# Swapping side chains on a nanobody against a Bacillaceae ABM domain protein

A phenylalanine set in a helix is the landmark of this site on an ABM domain-containing protein from Bacillaceae. Around it, helices, strands and a loop present a mixture of hydrophobic and charged side chains.

Target sequence: MLIIHAKSFVKPEFKEEYLEKVNVMIAGSRKEEGNVSYSLFQDTENENAFMMVEVWRDAEAVALHEKSDHFVQFVTNAKEFFSAPLELKVFAGEEAKLS

Starting nanobody (VHH): QVQLVESGGGLVQPGGSLRLSCVASGFTGPFTRFYSDGWFRQAPGKEREGLSRIYVLNDGFTSYSDSVKGRFTISRDNAKNTVYLQMNSLKPEDTAVYYCARLYPYSPDDDEADYWGQGTQVTVSS

Backbone model:
């Protein structure tokens, strides 16, 4: 199982358009068979910073996601929205059993 | 097998231009958004110097060292898996071996390696 943290820094003047476009990508991503979850969070200390938390079954699922129409369309428009490069982290593992 | 192959080096007069190419192969990964491509150079007796960087899926964010800003331009052709360095207004101090690299600046694992080409010689002299 793969967990991706993708932190975006959005130009204030493009925030509404970013949120509109990213919601389309979220909806498409959640329909992918290999997607476990796909959720966007806003940084409470920086209103223009957002984190996508993605959970995928495996590396093949991530590869299919990066070729999907909804991902490619979002990335095509993304150069307008961002004020800095994405901060990306990937983790591999399983959900821990605490009890 | 991952490979990076540079081409386009050679001898050029001061004030001239060269375009370096770097073809990447064997990168089939699901993590293309984590890669950045960079150009580096090393002159004899000097440390390797970073020149420019471009992110694969981060929509063309680029950076340049002060020594080349305004003269060099990095670009990428995703369809050909190729990164370019357009070098204009070349000076004798640009003489070096030029390397391309594919970098994991956001790698979640220290075992992920940067990938380097073997280099191409650029010589700027009259």
């Amino acid at each position: 199982m793969l967990i991706i943290h993708a932190k975006s820094f959005v130009k204030p003047e493009f925030k509404e358009e970013y949120l509109e476009k990213v919601n389309v990508m979220i909806a498409g991503s959640r329909k992918e068979e290999g997607n476990v979850s796909y959720s966007l969070f806003q940084d409470t200390e920086n209103e223009n910073a957002f984190m996508m938390v993605e959970v995928w079954r495996d590396a093949e699922a991530v590869a299919l996601h990066e070729k999907s129409d909804h991902f490619v369309q979002f990335v095509t428009n993304a150069k307008e929205f961002f004020s800095a490069p994405l901060e990306l982290k990937v983790f591999a593992g399983e959900e821990a059993k605490l009890s | 097998q991952v490979q990076l192959v540079e081409s386009g080096g050679g001898l050029v007069q001061p004030g001239g231009s060269l375009r370096l190419s770097c073809v990447a192969s064997g990168f089939t990964g699901p993590f293309t958004r984590f890669y950045s491509d960079g150009w580096f150079r090393q002159a004899p007796g000097k440390e390797r110097e970073g020149l420019s960087r471009i992110y694969v899926l981060n929509d063309g964010f680029t950076s340049y060292s002060d020594s080349v800003k305004g003269r060099f331009t990095i670009s990428r052709d995703n369809a050909k898996n190729t990164v370019y360095l357009q070098m204009n207004s070349l000076k004798p101090e640009d003489t070096a071996v030029y390397y391309c690299a594919r970098l994991y600046p956001y790698s979640p694992d220290d075992d992920e390696a940067d990938y380097w080409g073997q280099g191409t010689q650029v010589t700027v002299s009259s």

All structures and outcomes here were computed rather than measured, with each effect on binding predicted from a computational model of the interface. Residues are numbered sequentially along each chain, not by an antibody scheme. Each mutant was made from the incumbent, the best design so far. The first incumbent was the starting nanobody, which could not be placed reliably on the target.

## 1. D59Y

Swapping D59Y in CDR2 left the ranking essentially unchanged, so the starting design stayed. An acid became an aromatic ring, but neither version had a dependable binding geometry from which to read contacts.

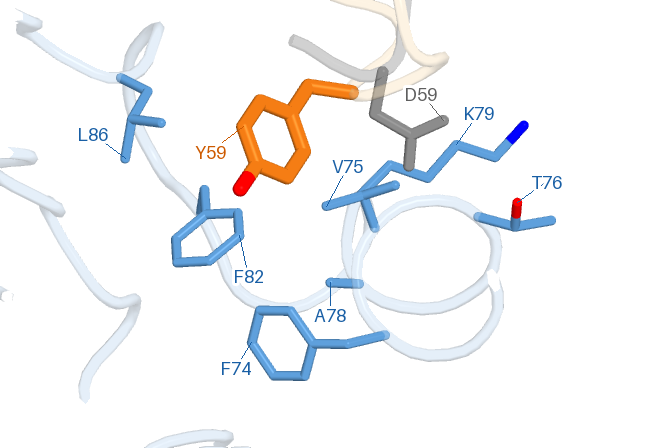
The D59Y swap near target V75, K79 and F82, with the old side chain gray, the new one orange and target residues blue. Each close-up shows one of several predicted models, with close polar atoms joined by dashes; the text counts only contacts that most of the models share.

## 2. P30I and Y106L

The mutant combining P30I in CDR1 with Y106L in CDR3 ranked lower and was dropped. Both swaps introduced branched hydrophobic side chains, yet placement remained uncertain, leaving the decline unexplained.

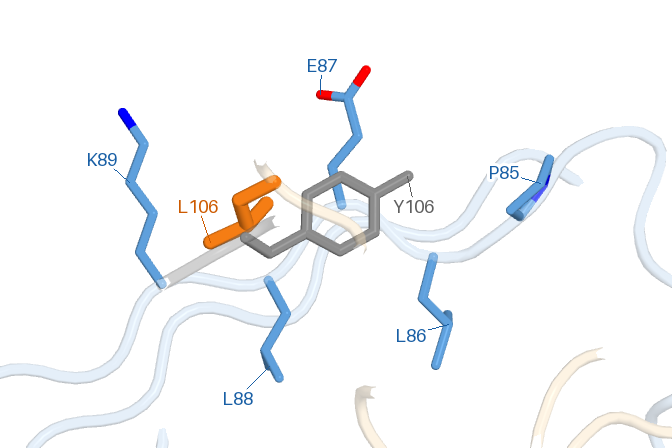
Y106L with the target stretch from P85 to K89.

## 3. P30K and N58F

Pairing P30K in CDR1 with N58F in CDR2 was disfavored by the calculation. The added charge and aromatic ring produced no trustworthy pose to interpret, and the starting design remained the incumbent.

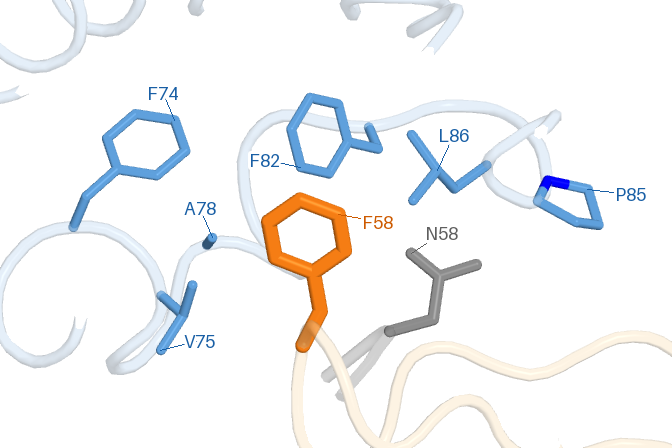
N58F beside target V75, F82, P85 and L86.

## 4. R33L and G60D

With R33L in CDR1 and G60D in CDR2, predicted binding was stronger, and this mutant became the incumbent. A credible pose emerged, in which binder L33 rested against the target's helical phenylalanine, F71, and binder D60 grazed target K79.

Leucine plausibly suits that nonpolar ring because it avoids the cost of burying arginine's charge, while aspartate may gain a little from the nearby lysine. The swaps arrived together, so neither could be credited alone.

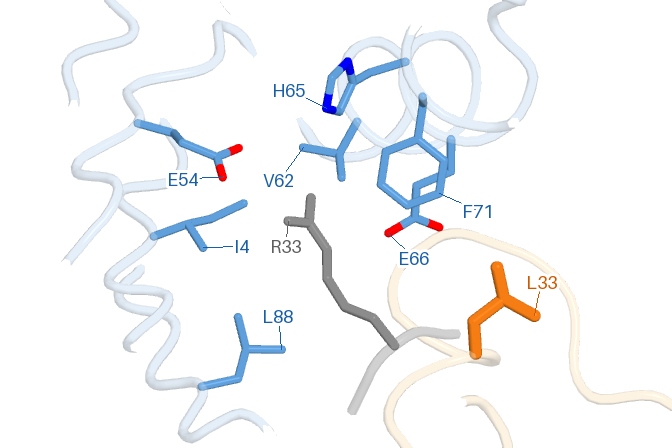
R33L among target V62, E66, F71 and L88.

## 5. P30N and D60Q

P30N in CDR1 together with D60Q in CDR2 ranked far lower, and mutant 4 was kept. In the incumbent, binder P30 lay against A59, V62 and A63 on a target helix, while D60 brushed target K79. The mutant had no reliable pose. Losing proline's rigid nonpolar ring, the charge at position 60, or both could have been responsible.

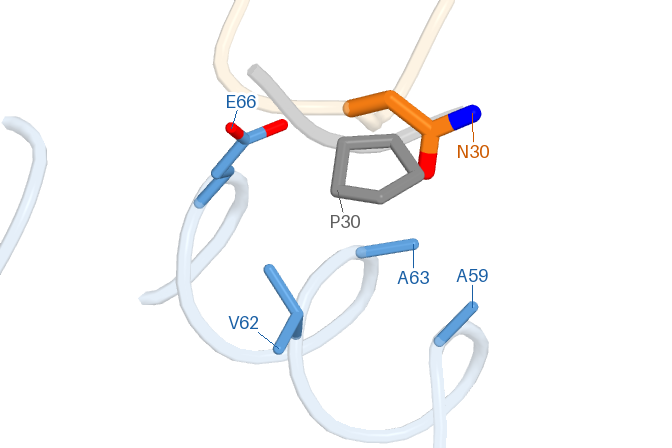
P30N next to target A59, V62, A63 and E66.

## 6. P105L and Y106F

The CDR3 pair P105L and Y106F was inferior by the score and was discarded. Binder P105 had contacted L88 on a target strand, and Y106 had leaned on neighboring E87. After the swaps, the placement became uncertain. Proline may have shaped the loop for that strand, or tyrosine's hydroxyl may have suited the acidic surroundings.

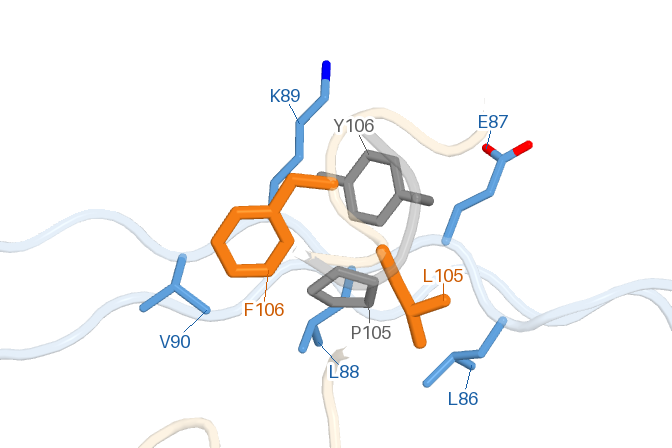
P105L and Y106F laid onto the incumbent's pose, alongside target L86 to V90.

## 7. F61Y and Y104I

F61Y in CDR2 plus Y104I in CDR3 was predicted to destabilize the complex greatly, so the incumbent stood. Binder F61 had nestled against target loop residues F82, S83, A84 and P85, whereas Y104 had no persistent contact. The mutant could not be positioned with confidence. An added hydroxyl might fit poorly against that loop, although isoleucine could equally have disturbed CDR3.

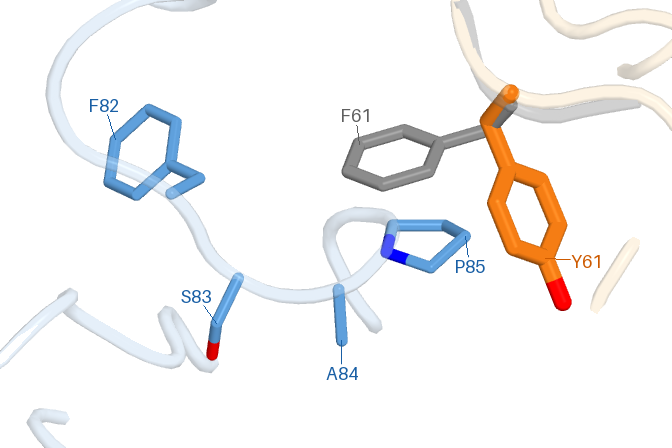
F61Y laid onto the incumbent's pose, with target F82, S83, A84 and P85.

## 8. F34N and F61M

With F34N in CDR1 and F61M in CDR2, predicted binding was much weaker, and neither was retained. Binder F34 had touched target F71, L86 and L88, while F61 covered the target's F82–P85 loop. Without these rings, no convincing pose remained. Small, polar asparagine seems a poor match for such a hydrophobic patch, but its effect was not separated from methionine's.

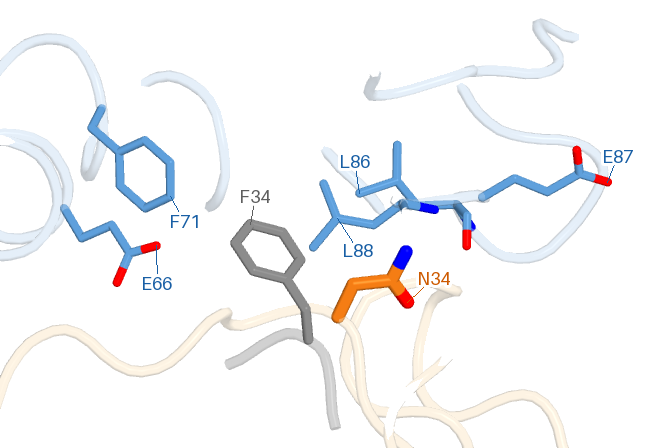
F34N laid onto the incumbent's pose, near target F71, L86 and L88.

## 9. F31W and F61W

F31W in CDR1 combined with F61W in CDR2 ranked about the same, leaving mutant 4 in place. Binder F31 had sat among target L2, I4, V62 and V90, with a backbone hydrogen bond to E66. In the mutant the pose shifted: W31 hydrogen-bonded to target E66 and lay against E66, F71, L86 and L88.

Binder P30 moved from target A59, V62 and A63 to F71, V72 and V75, while W61 kept the loop partners of F61. One set of largely hydrophobic contacts was apparently traded for another of similar worth.

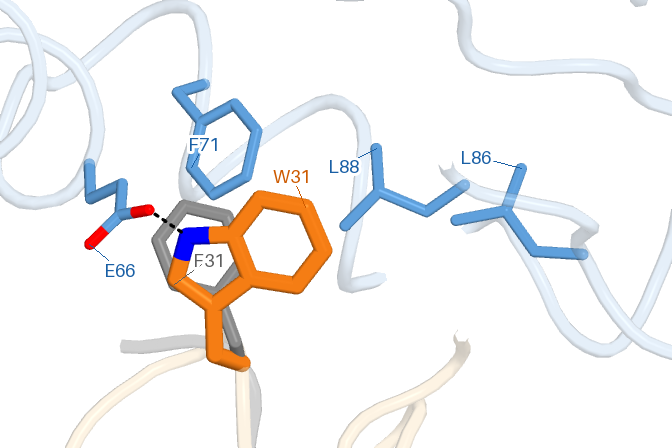
F31W with target E66, F71, L86 and L88, the old binder laid onto the new pose.

## 10. P30L and F61M

Combining P30L in CDR1 with F61M in CDR2 was strongly disfavored, and the incumbent held. Binder P30 had met the target helix around V62, and F61 the loop around P85, but the mutant lacked a dependable pose. Both replacements were nonpolar, suggesting that shape or rigidity mattered at one or both positions.

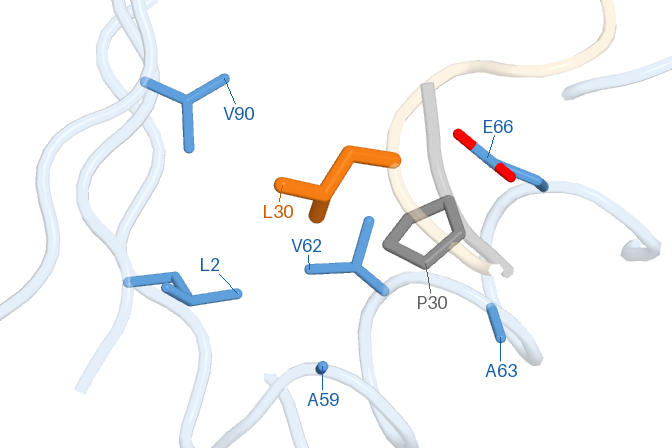
P30L near target A59, V62, A63 and E66.

## 11. F31M and F34K

The CDR1 swaps F31M and F34K proved far inferior by the score and were rejected. The two binder rings had covered a hydrophobic surface including target L2, I4, F71 and L88, and their replacements gave no credible placement. Burying lysine's charge there would probably be costly, and flexible methionine may have added to the loss.

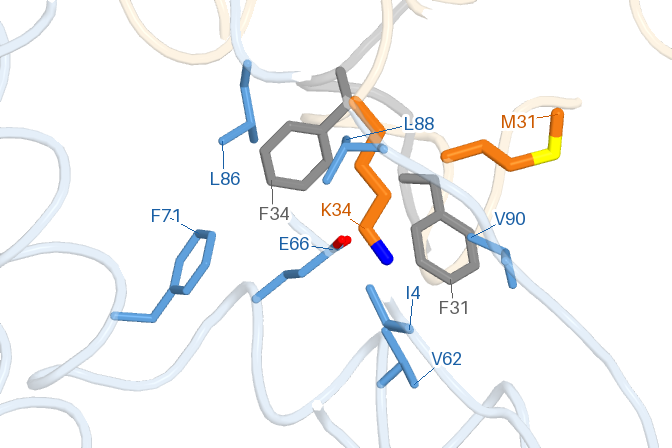
F31M and F34K among target I4, V62, F71, L86 and L88.

## 12. V56I and E112R

V56I in CDR2 with E112R in CDR3 ranked higher, and both were carried forward. Neither position touched the target consistently, before or after. Elsewhere, binder P105 gained a backbone-to-backbone hydrogen bond with target L88. The extra bulk or the charge reversal may have adjusted the binder's loops, but direct contacts did not reveal which swap helped.

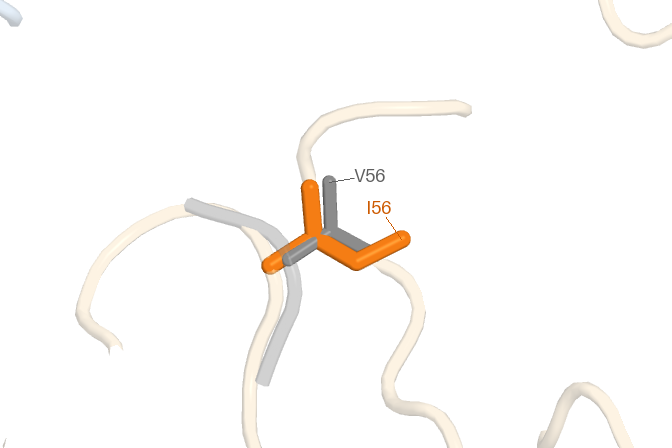
V56I, with no target residue close enough to be drawn.

## 13. N58Q

The single CDR2 swap N58Q was predicted to stabilize the complex, making this mutant the incumbent. Binder N58 had rested on target K79. Q58 instead lay against target P85 and hydrogen-bonded to the backbone of L86. Glutamine carries the same amide one carbon farther out, and that reach probably allowed the new bond.

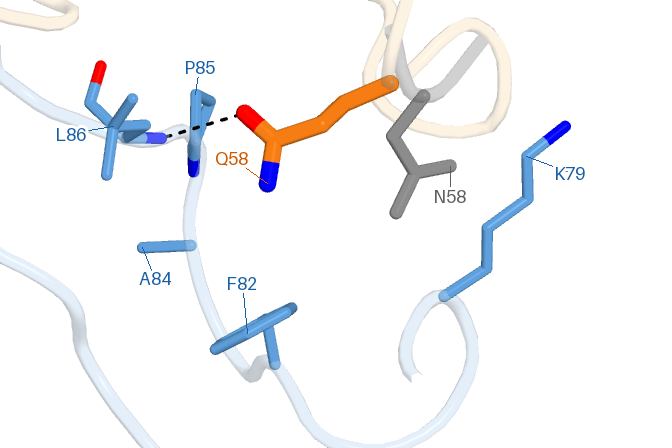
N58Q beside target K79, P85 and L86.

## 14. D111G

D111G in CDR3 made no appreciable difference to predicted binding and was not adopted. Neither aspartate nor glycine held a lasting target contact. Binder Y106 gained contact with target E87 while P105 lost its backbone hydrogen bond to target L88, changes that may have offset each other.

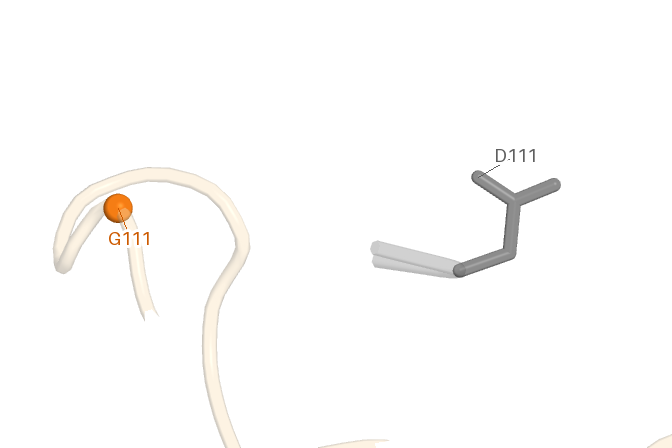
D111G with the old binder laid onto the new pose and no target residue near enough to be drawn.

## 15. Q58N and D109G

Q58N in CDR2 accompanied by D109G in CDR3 ranked lower, so mutant 13 stayed. Binder residue 58 gave up target P85 and the hydrogen bond to L86, returning to K79. Position 109 had no regular target partner in either form. Undoing the earlier gain could account for the decline, though a contribution from glycine was not excluded.

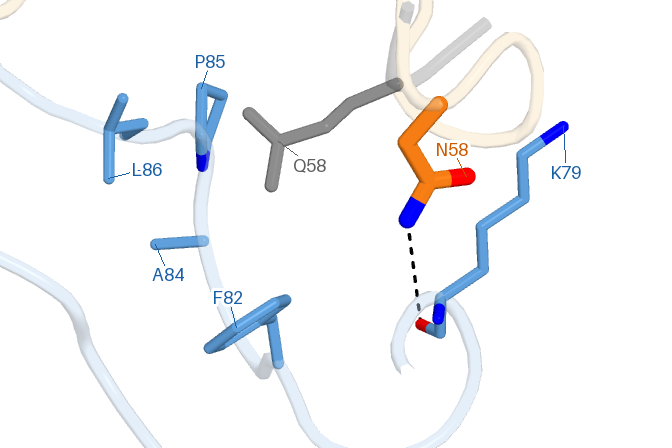
Q58N with target K79, F82, P85 and L86.

## 16. Q58N and Y104P

Q58N in CDR2 accompanied by Y104P in CDR3 was favored by the calculation and became the incumbent. Binder N58 again exchanged target P85 and L86 for K79. Binder Y104 had only skimmed target V90, P104 made no persistent contact, and P30 lost touch with target A63.

These contacts did not explain the gain. However, this design differed from the lower-ranked mutant 12 only by Y104P, which points to the proline. It may have restricted CDR3 to a useful shape.

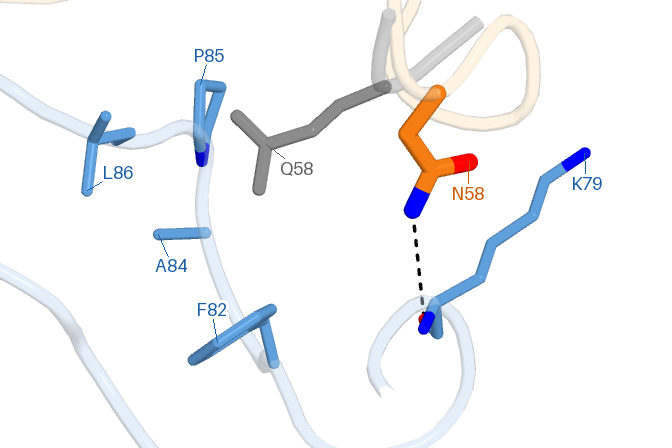
Q58N near target K79, A84, P85 and L86.

## The resulting design

Mutant 16 was the best overall, carrying R33L, V56I, G60D, Y104P and E112R. It ranked far higher than the start, and its interface was predicted with moderate confidence.

Final sequence: QVQLVESGGGLVQPGGSLRLSCVASGFTGPFTLFYSDGWFRQAPGKEREGLSRIYILNDDFTSYSDSVKGRFTISRDNAKNTVYLQMNSLKPEDTAVYYCARLPPYSPDDDRADYWGQGTQVTVSS

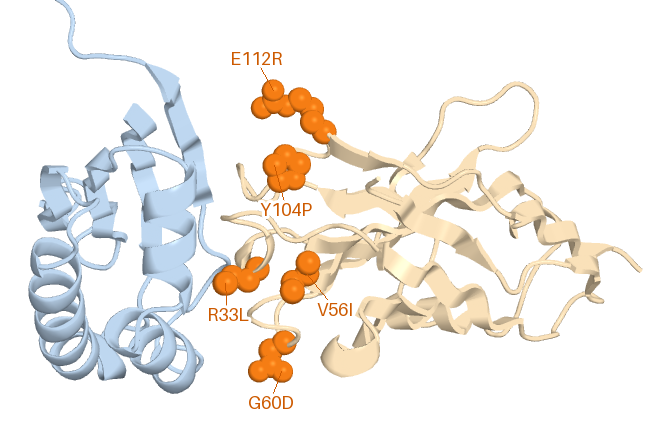
The whole final complex, with the target pale blue, the binder pale orange and side chains that differ from the start as orange spheres.

## What this target wants from a binder

The predictions favored a hydrophobic CDR1: compact P30 against target V62, aromatic F31 among L2, I4, V62, L88 and V90, aliphatic L33 on F71, and aromatic F34 across F71, L86 and L88.

In CDR2, they favored a nonpolar ring at 61 against the target's F82–P85 loop, with binder Y55 also on P85 and acidic D59 in a salt bridge with target K79. Tryptophans at 31 and 61 were tolerated together without gain. Glutamine outranked asparagine at 58 in the single swap, but was never tried alongside P104.

In CDR3, the favored design used prolines: P105 met target L88 through packing and a backbone hydrogen bond, P108 touched target E87, and P104 seemingly helped indirectly.

The predictions argued against replacing P30, putting polar or charged residues at 34, using methionine at 31 or 61 or tyrosine at 61, and changing P105 and Y106 together. Each warning came from paired swaps, so the share of any one position remained uncertain.